Client: The target is D-aminoacyl-tRNA deacylase from a Planctomycetota bacterium.

Target sequence: MRALLQRVAWARVRGGQSEVVSIGPGLLVFLACLEGDGESEVDVLAKKVAEYRVFPDAEGRTNLSVQESEGEVLVISQFTLAADTRKGRRPSFSPALEPERAKELVNRFSSELAGKVSLVAQGFFGEEMEVELLNRGPATYFLEYPCASS

Starting minibinder: RYTLLYDGGSEEAHRIWERVRRAHRIPRRRLRRGEPPTPEQRAELERLVAELRRISPVTLHYQ

Computed backbone of the complex, before any changes:
């Protein structure tokens, strides 16, 4: 399971039917489920995202998690993070988990986060989406579980 | 304390969602002191969540 985190001043997502969701200061999370991912991978990665210290404390050091800073989280399913990009000029999505199971795991991920952080919003699974954000830093982090050698 | 889970909605629901987010936020000075939201702030949050819930699903958790 892969998560790309962006530290944001705000983020907003629009779906295909004028659906909208937004957050203020916090994390925008692009989430991808891979073949072999299950509930264990979800629970471990959700905890890791909630606790990852990327927010400045009173002294300006990155010593606070989104949980500790009372930040907001927007979760967007982004299966393209599962792409195998090692060959050619075309991504392969064979490592990606099938959509029905991936939807279940993304919903579980957001629910686990909602038990740990003050506010969680979700994007629109399986839809084309327009994503707006102000990355504050900039600060972008790639988290995964299980961990890979890279 | 209360936590929120929301899956988005219409432009109308979004306007209420923005008010919910503002009502949910702990003022910075209270956050620095580790103080909980005031009873007035909690009541406003619960009212706005009830208003949003009439037209879009939203989950309010107590921890």
């Amino acid at each position: 399971m892969r998560a790309l985190l962006q530290r944001v001043a705000w983020a907003r997502v629009r779906g295909g039917q004028s659906e909208v969701v937004s957050i203020g200061p916090g994390l925008l999370v692009f989430l991808a489920c891979l073949e072999g991912d299950g509930e264990s991978e979800v629970d471990v990665l959700a905890k890791k995202v909630a606790e990852y210290r990327v927010f400045p404390d009173a002294e300006g050091r990155t010593n606070l998690s989104v949980q500790e800073s009372e930040g907001e989280v927007l979760v967007i399913s982004q299966f393209t993070l599962a792409a195998d990009t090692r060959k050619g000029r075309r991504p392969s999505f064979s490592p990606a988990l099938e959509p029905e199971r991936a939807k279940e795991l993304v919903n579980r991920f957001s629910s686990e986060l909602a038990g740990k952080v003050s506010l969680v919003a979700q994007g629109f699974f399986g839809e084309e989406m327009e994503v707006e954000l102000l990355n504050r830093g900039p600060a972008t982090y790639f988290l995964e579980y299980p961990c890979a050698s890279s | 304390r209360y936590t929120l889970l929301y899956d988005g909605g219409s432009e109308e629901a979004h306007r209420i969602w923005e008010r919910v987010r503002r009502a949910h936020r702990i003022p910075r000075r209270r956050l620095r002191r580790g103080e909980p939201p005031t009873p007035e702030q909690r009541a406003e949050l619960e009212r706005l969540v009830a208003e949003l819930r009439r037209i879009s699903p939203v989950t309010l958790h107590y921890q």

Consultant: All structures and binding outcomes here are computed, not measured.

Client: What happens when the binder takes T3->K and L5->W in its first strand, and H61->W in its second?

Consultant: Predicted affinity falls sharply. T3 hydrogen-bonds to the target's A114 backbone, L5 rests against target A114 and V120, and H61 has no stable contact. The variant cannot be placed reliably. Larger side chains may crowd the first strand, but no single swap can be blamed.

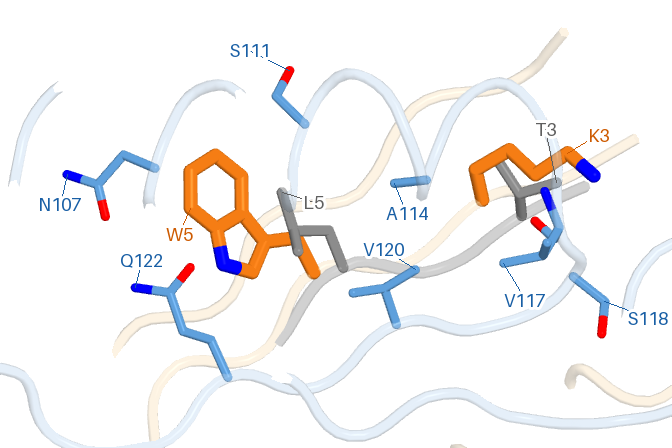
Binder swaps L5->W and T3->K near target A114, S118 and V120, with old side chains gray, new ones orange and target residues blue. The close-ups each come from a single predicted structure, whose polar contacts are dashed; the text counts only contacts that most of the models share.

Client: What about D7->Q, in the loop after the first strand, with H61->S?

Consultant: Predicted affinity rises, and both swaps enter the baseline. D7 hydrogen-bonds to target Q122, whereas Q7 only grazes target N107, Q122 and F124. Position 61 stays off the interface, and binder T3 loses its hydrogen bond. These contacts do not explain the gain.

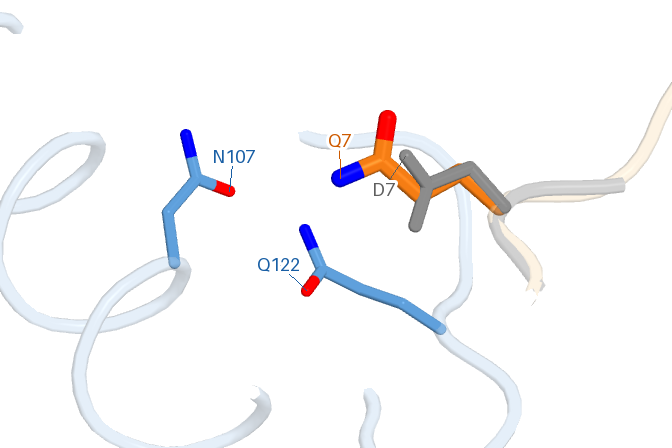
Binder D7->Q beside target N107 and Q122.

Client: And E11->P in the first helix, with Q63->H at the C-terminus?

Consultant: The calculation disfavors them. Proline gives up E11's salt bridge to target R14 and just brushes target S18, while either residue at 63 hardly reaches target A114 and G115. Losing the charge pair may matter, though binder R25 gains one with target E72.

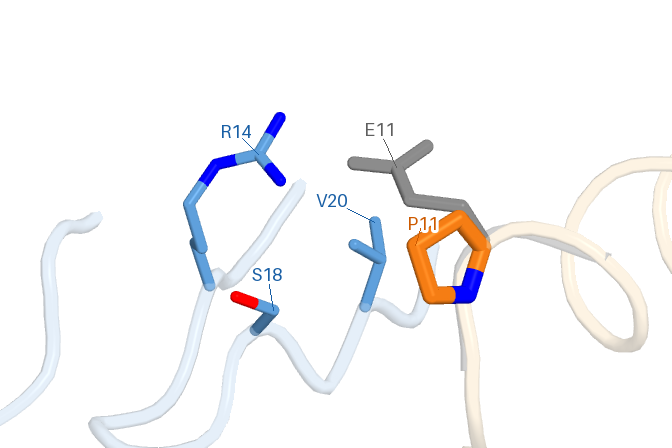
Binder E11->P near target R14, S18 and V20.

Client: How do S10->G in the loop and R21->M in the helix fare?

Consultant: Predicted affinity decreases. R21 lies along target I23 and L119 and pairs with target E72. Methionine touches target S22 and I23 but cannot form that salt bridge, a plausible cost. Position 10 is marginal either way, and binder H14 and E18 lose their contacts with S22.

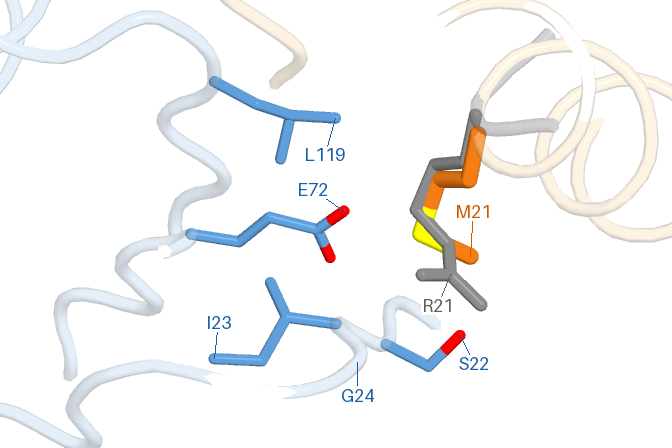
Binder R21->M among target I23, E72 and L119.

Client: What does this step do: L4->T and L5->K, both in the first strand?

Consultant: It lowers predicted affinity. T4 keeps the backbone hydrogen bonds to target S118 and V120 but loses leucine's contact with target L119. K5 hydrogen-bonds to target S111 while leaving V120, and binder H24 comes off S118. The new polar contacts apparently do not repay the lost hydrophobic ones.

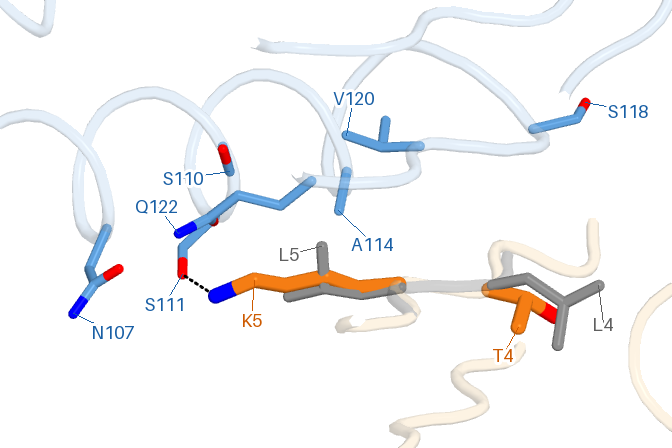
Binder L5->K and L4->T near target S111, S118 and V120.

Client: And the chain ends, with R1->E and Q63->N?

Consultant: Predicted affinity falls. R1's salt bridge to target E70 disappears, and E1 only skims target S118. N63 makes no lasting contact, and binder L31 leaves E70. Putting an acid near that glutamate may be unfavorable, even though binder R25 and R28 gain contacts.

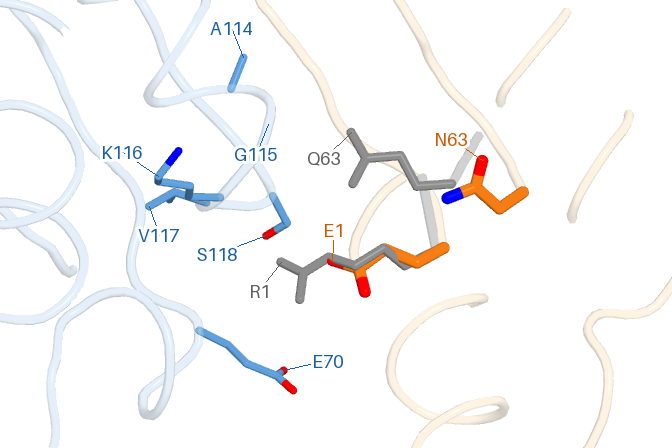
Binder R1->E and Q63->N with target E70, G115 and S118.

Client: What comes of L4->Y with the helix swap H14->L?

Consultant: A large decrease in predicted affinity. In the baseline, L4 sits against target L119 and H14 covers target V20, V21 and S22. The variant has no dependable docked structure, so it is only an inference that tyrosine is too bulky beside the paired strands.

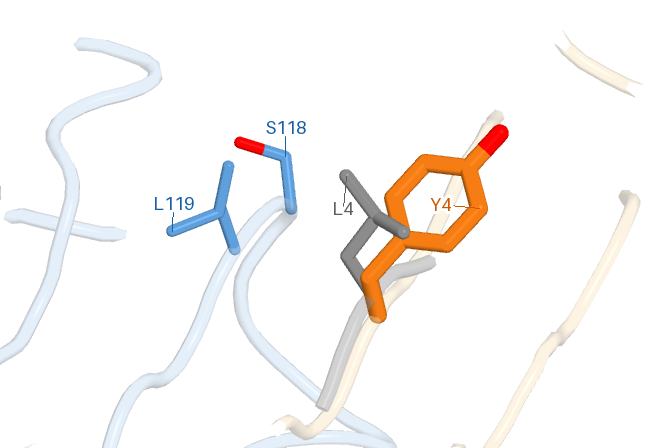
Binder L4->Y beside target S118 and L119.

Client: How about G9->L in the loop, with E11->F?

Consultant: These are strongly disfavored by the calculation. G9 makes a backbone hydrogen bond with target V20, and E11 pairs with target R14. No clear binding mode remains. Glycine allows backbone angles that leucine resists, which may matter in this turn, and phenylalanine cannot replace the charge.

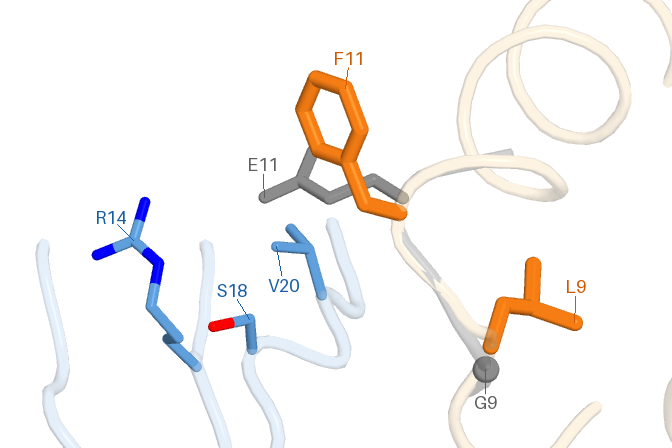
Binder G9->L and E11->F near target R14, S18 and V20.

Client: What if E11->P comes with L31->E, farther along the helix?

Consultant: Predicted affinity is about unchanged, so the baseline stays. P11 trades the salt bridge with target R14 for contact with target S18, and E31 loses leucine's contact with target E70. Binder R28 meanwhile engages target E70, E72 and S118, perhaps compensating. The R14 bridge therefore looks dispensable in this setting.

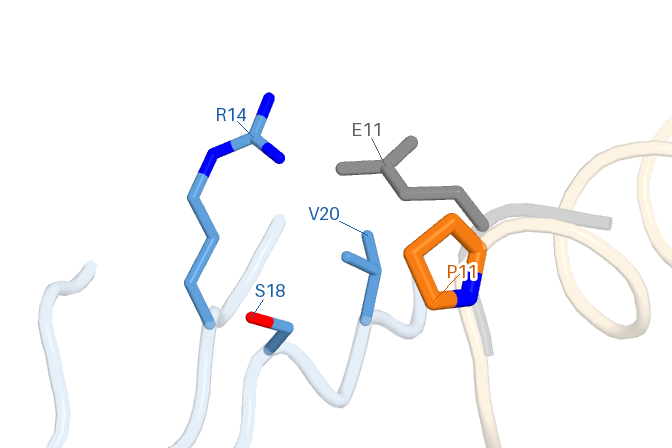
Binder E11->P with target R14, S18 and V20.

Client: What do L5->Q, Y6->L and S10->K do together?

Consultant: Predicted affinity falls steeply. L5 meets target S110 and V120, while Y6 lies against target V21 and pairs its backbone with target V120 and Q122. S10 is peripheral. The variant's placement is uncertain, but removing nonpolar surface at neighboring strand positions could loosen the pairing.

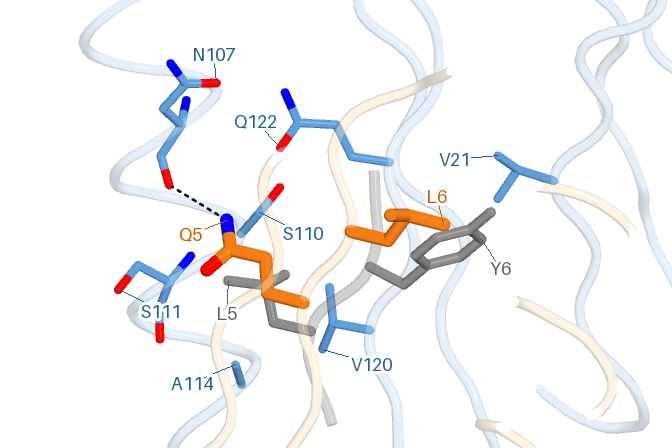
Binder L5->Q and Y6->L near target V21, V120 and Q122.

Client: And Y2->H in the first strand, with R21->A?

Consultant: The calculation heavily disfavors this pair, and yields no trustworthy complex. Y2 has only a glancing contact with target S118. Alanine lacks both the reach to target I23 and L119 and the charge for target E72, making position 21 the likelier cause.

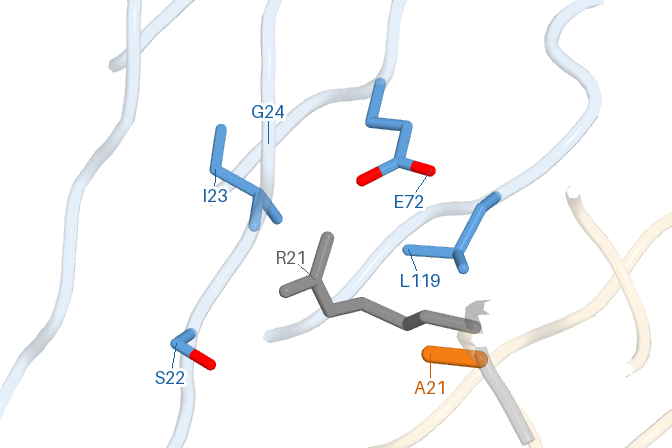
Binder R21->A near target I23, E72 and L119.

Client: How does G9->F fare with the helix swap E18->R?

Consultant: Predicted affinity decreases greatly. The baseline has G9's backbone bonded to target V20 and E18 hydrogen-bonded to target S22, while the variant finds no convincing position. As with leucine, a side chain at 9 may disrupt the turn, though the charge reversal at 18 could contribute.

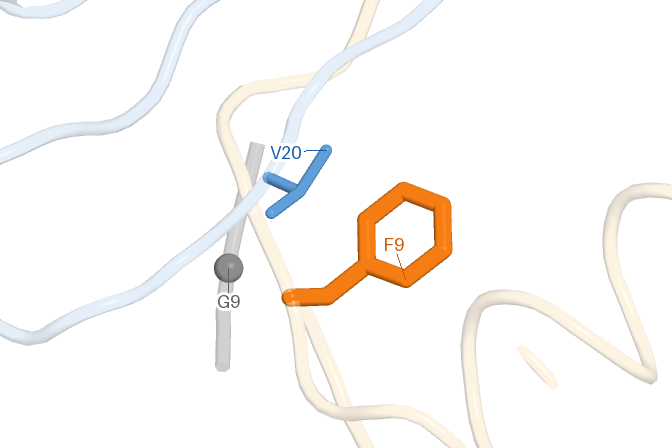
Binder G9->F beside target V20.

Client: What about L4->Y, H14->K and H24->T?

Consultant: There is a large fall in predicted affinity. These swaps alter the residues facing target L119, the V20 to S22 stretch, and S118, whose backbone H24 hydrogen-bonds. The new contacts cannot be read reliably. Both variants with Y4 fare badly, but both also replace H14, so the effects are inseparable.

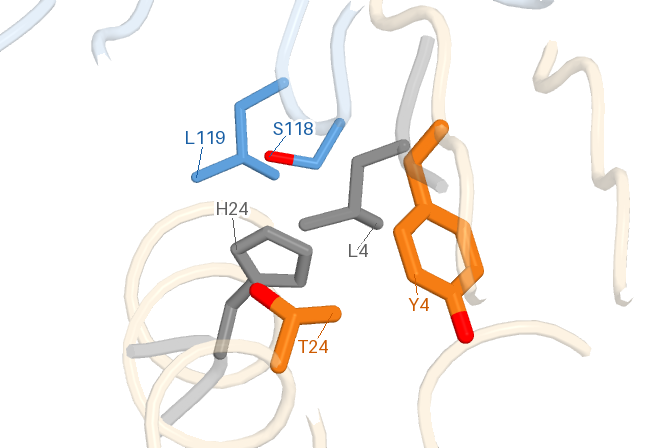
Binder L4->Y and H24->T beside target S118 and L119.

Client: And E18->D together with R21->M?

Consultant: Predicted affinity falls a long way, and the docking becomes uncertain. Aspartate is shorter than glutamate and may miss target S22, while methionine has no charge for target E72. The earlier M21 variant loses less, suggesting that the accompanying swap matters too.

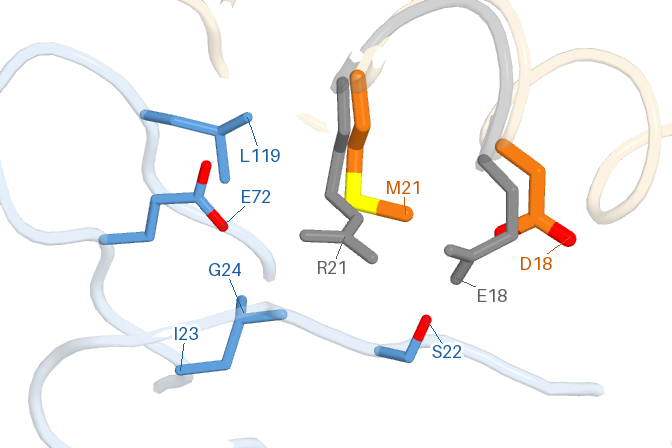
Binder R21->M and E18->D near target S22, I23 and E72.

Client: What happens with L5->Y and the helix swap P27->V?

Consultant: Predicted affinity increases, and this becomes the baseline. Y5 keeps leucine's contacts with target S110 and V120, adds target A114 and hydrogen-bonds to target Q122. A ring tipped with a hydroxyl seems to suit this partly polar patch. Position 27 stays off the target, but removing proline may steady the helix, so the credit cannot be assigned.

Elsewhere, binder R28 pairs with target E72 and binder R32 reaches the target's S69 backbone. Binder E18 and H24 lose their hydrogen bonds, and L31 leaves target E70.

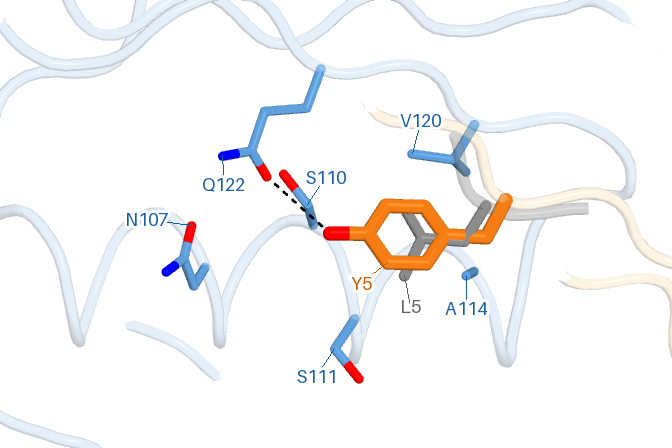
Binder L5->Y among target S110, A114, V120 and Q122.

Client: How about G8->I in the loop, with R21->N?

Consultant: That step is strongly disfavored by the calculation. G8 lies lightly against target V20, V21, Q122 and F124, where a branched side chain may not fit. Asparagine is neutral and probably too short to span target L119 and E72 as arginine does. With no reliable complex, both explanations are tentative.

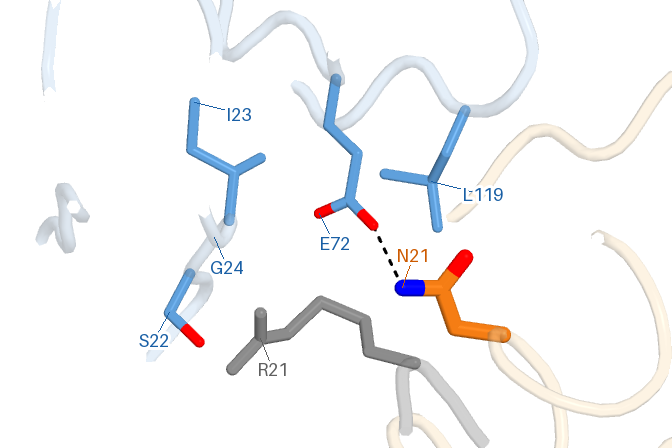
Binder R21->N near target I23, E72 and L119.

Client: What do R28->L and L31->E in the helix do, along with Y62->R in the second strand?

Consultant: Predicted affinity rises, and all three are carried forward. L28 keeps contact with target S118 but gives up arginine's bonds to target E70 and E72. Positions 31 and 62 make no persistent contact before or after. Binder R32 gains a salt bridge with E70, which may help, though the contacts explain the improvement only partly.

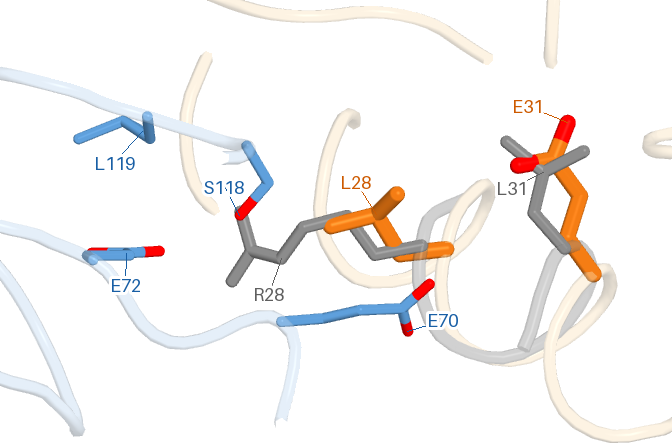
Binder R28->L and L31->E near target E70, E72 and S118.

Client: And T3->S with H14->F?

Consultant: Predicted affinity decreases. S3 hydrogen-bonds to the target's A114 backbone but loses threonine's contact with target S118. F14 covers target V20, V21 and S22 just as histidine does, and binder W17 gains contact with V21. Losing threonine's strand preference or histidine's polarity could matter, but the contacts do not settle it.

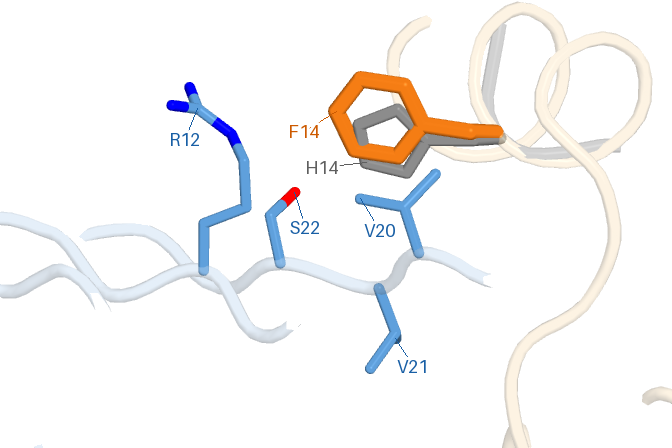
Binder H14->F beside target V20, V21 and S22.

Client: Which design is best overall?

Consultant: The one carrying L5->Y, D7->Q, P27->V, R28->L, L31->E, H61->S and Y62->R. Its predicted affinity is far above the starting design's, and its interface is modelled with confidence.

Final sequence: RYTLYYQGGSEEAHRIWERVRRAHRIVLRRERRGEPPTPEQRAELERLVAELRRISPVTLSRQ

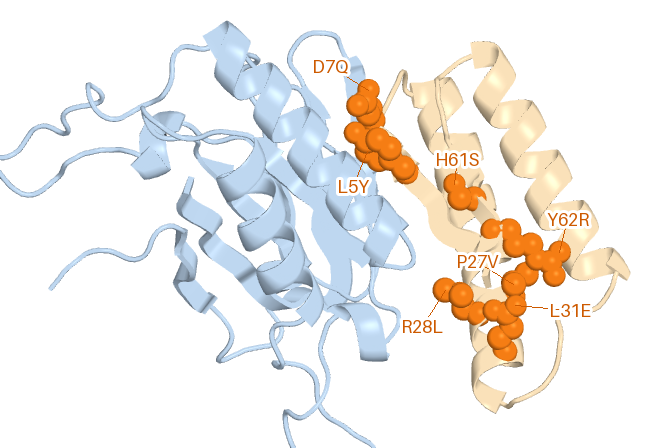
The final complex, with the target pale blue, the binder pale orange and side chains that differ from the start as orange spheres.

Client: So what does this target want from a binder?

Consultant: The predictions favor a strand that pairs with target S118, V120 and Q122 through the backbones of binder positions 4 and 6. They favor threonine at 3, leucine at 4 against target L119, tyrosine at 6 against target V21, and tyrosine at 5 to cover target A114 and V120 while bonding to Q122. The following loop does best with glycines at 8 and 9, close to target V20.

On the binder's helix, H14 and W17 cover the target's V20 to S22 stretch and L119, while H24 and L28 meet target S118. Position 21 appears to need arginine's length and charge together, lying over target I23 and L119 and ending at E72. Binder R25 and R32 add positive charge for target E72 and E70, whereas binder E11's bridge to target R14 seems more negotiable.

The calculations argue against bulk at binder positions 4, 8 and 9, tryptophan, lysine or glutamine at 5, an acid at 1, and replacing H14 or R21. Since every step combines swaps, these are preferences inferred from combinations.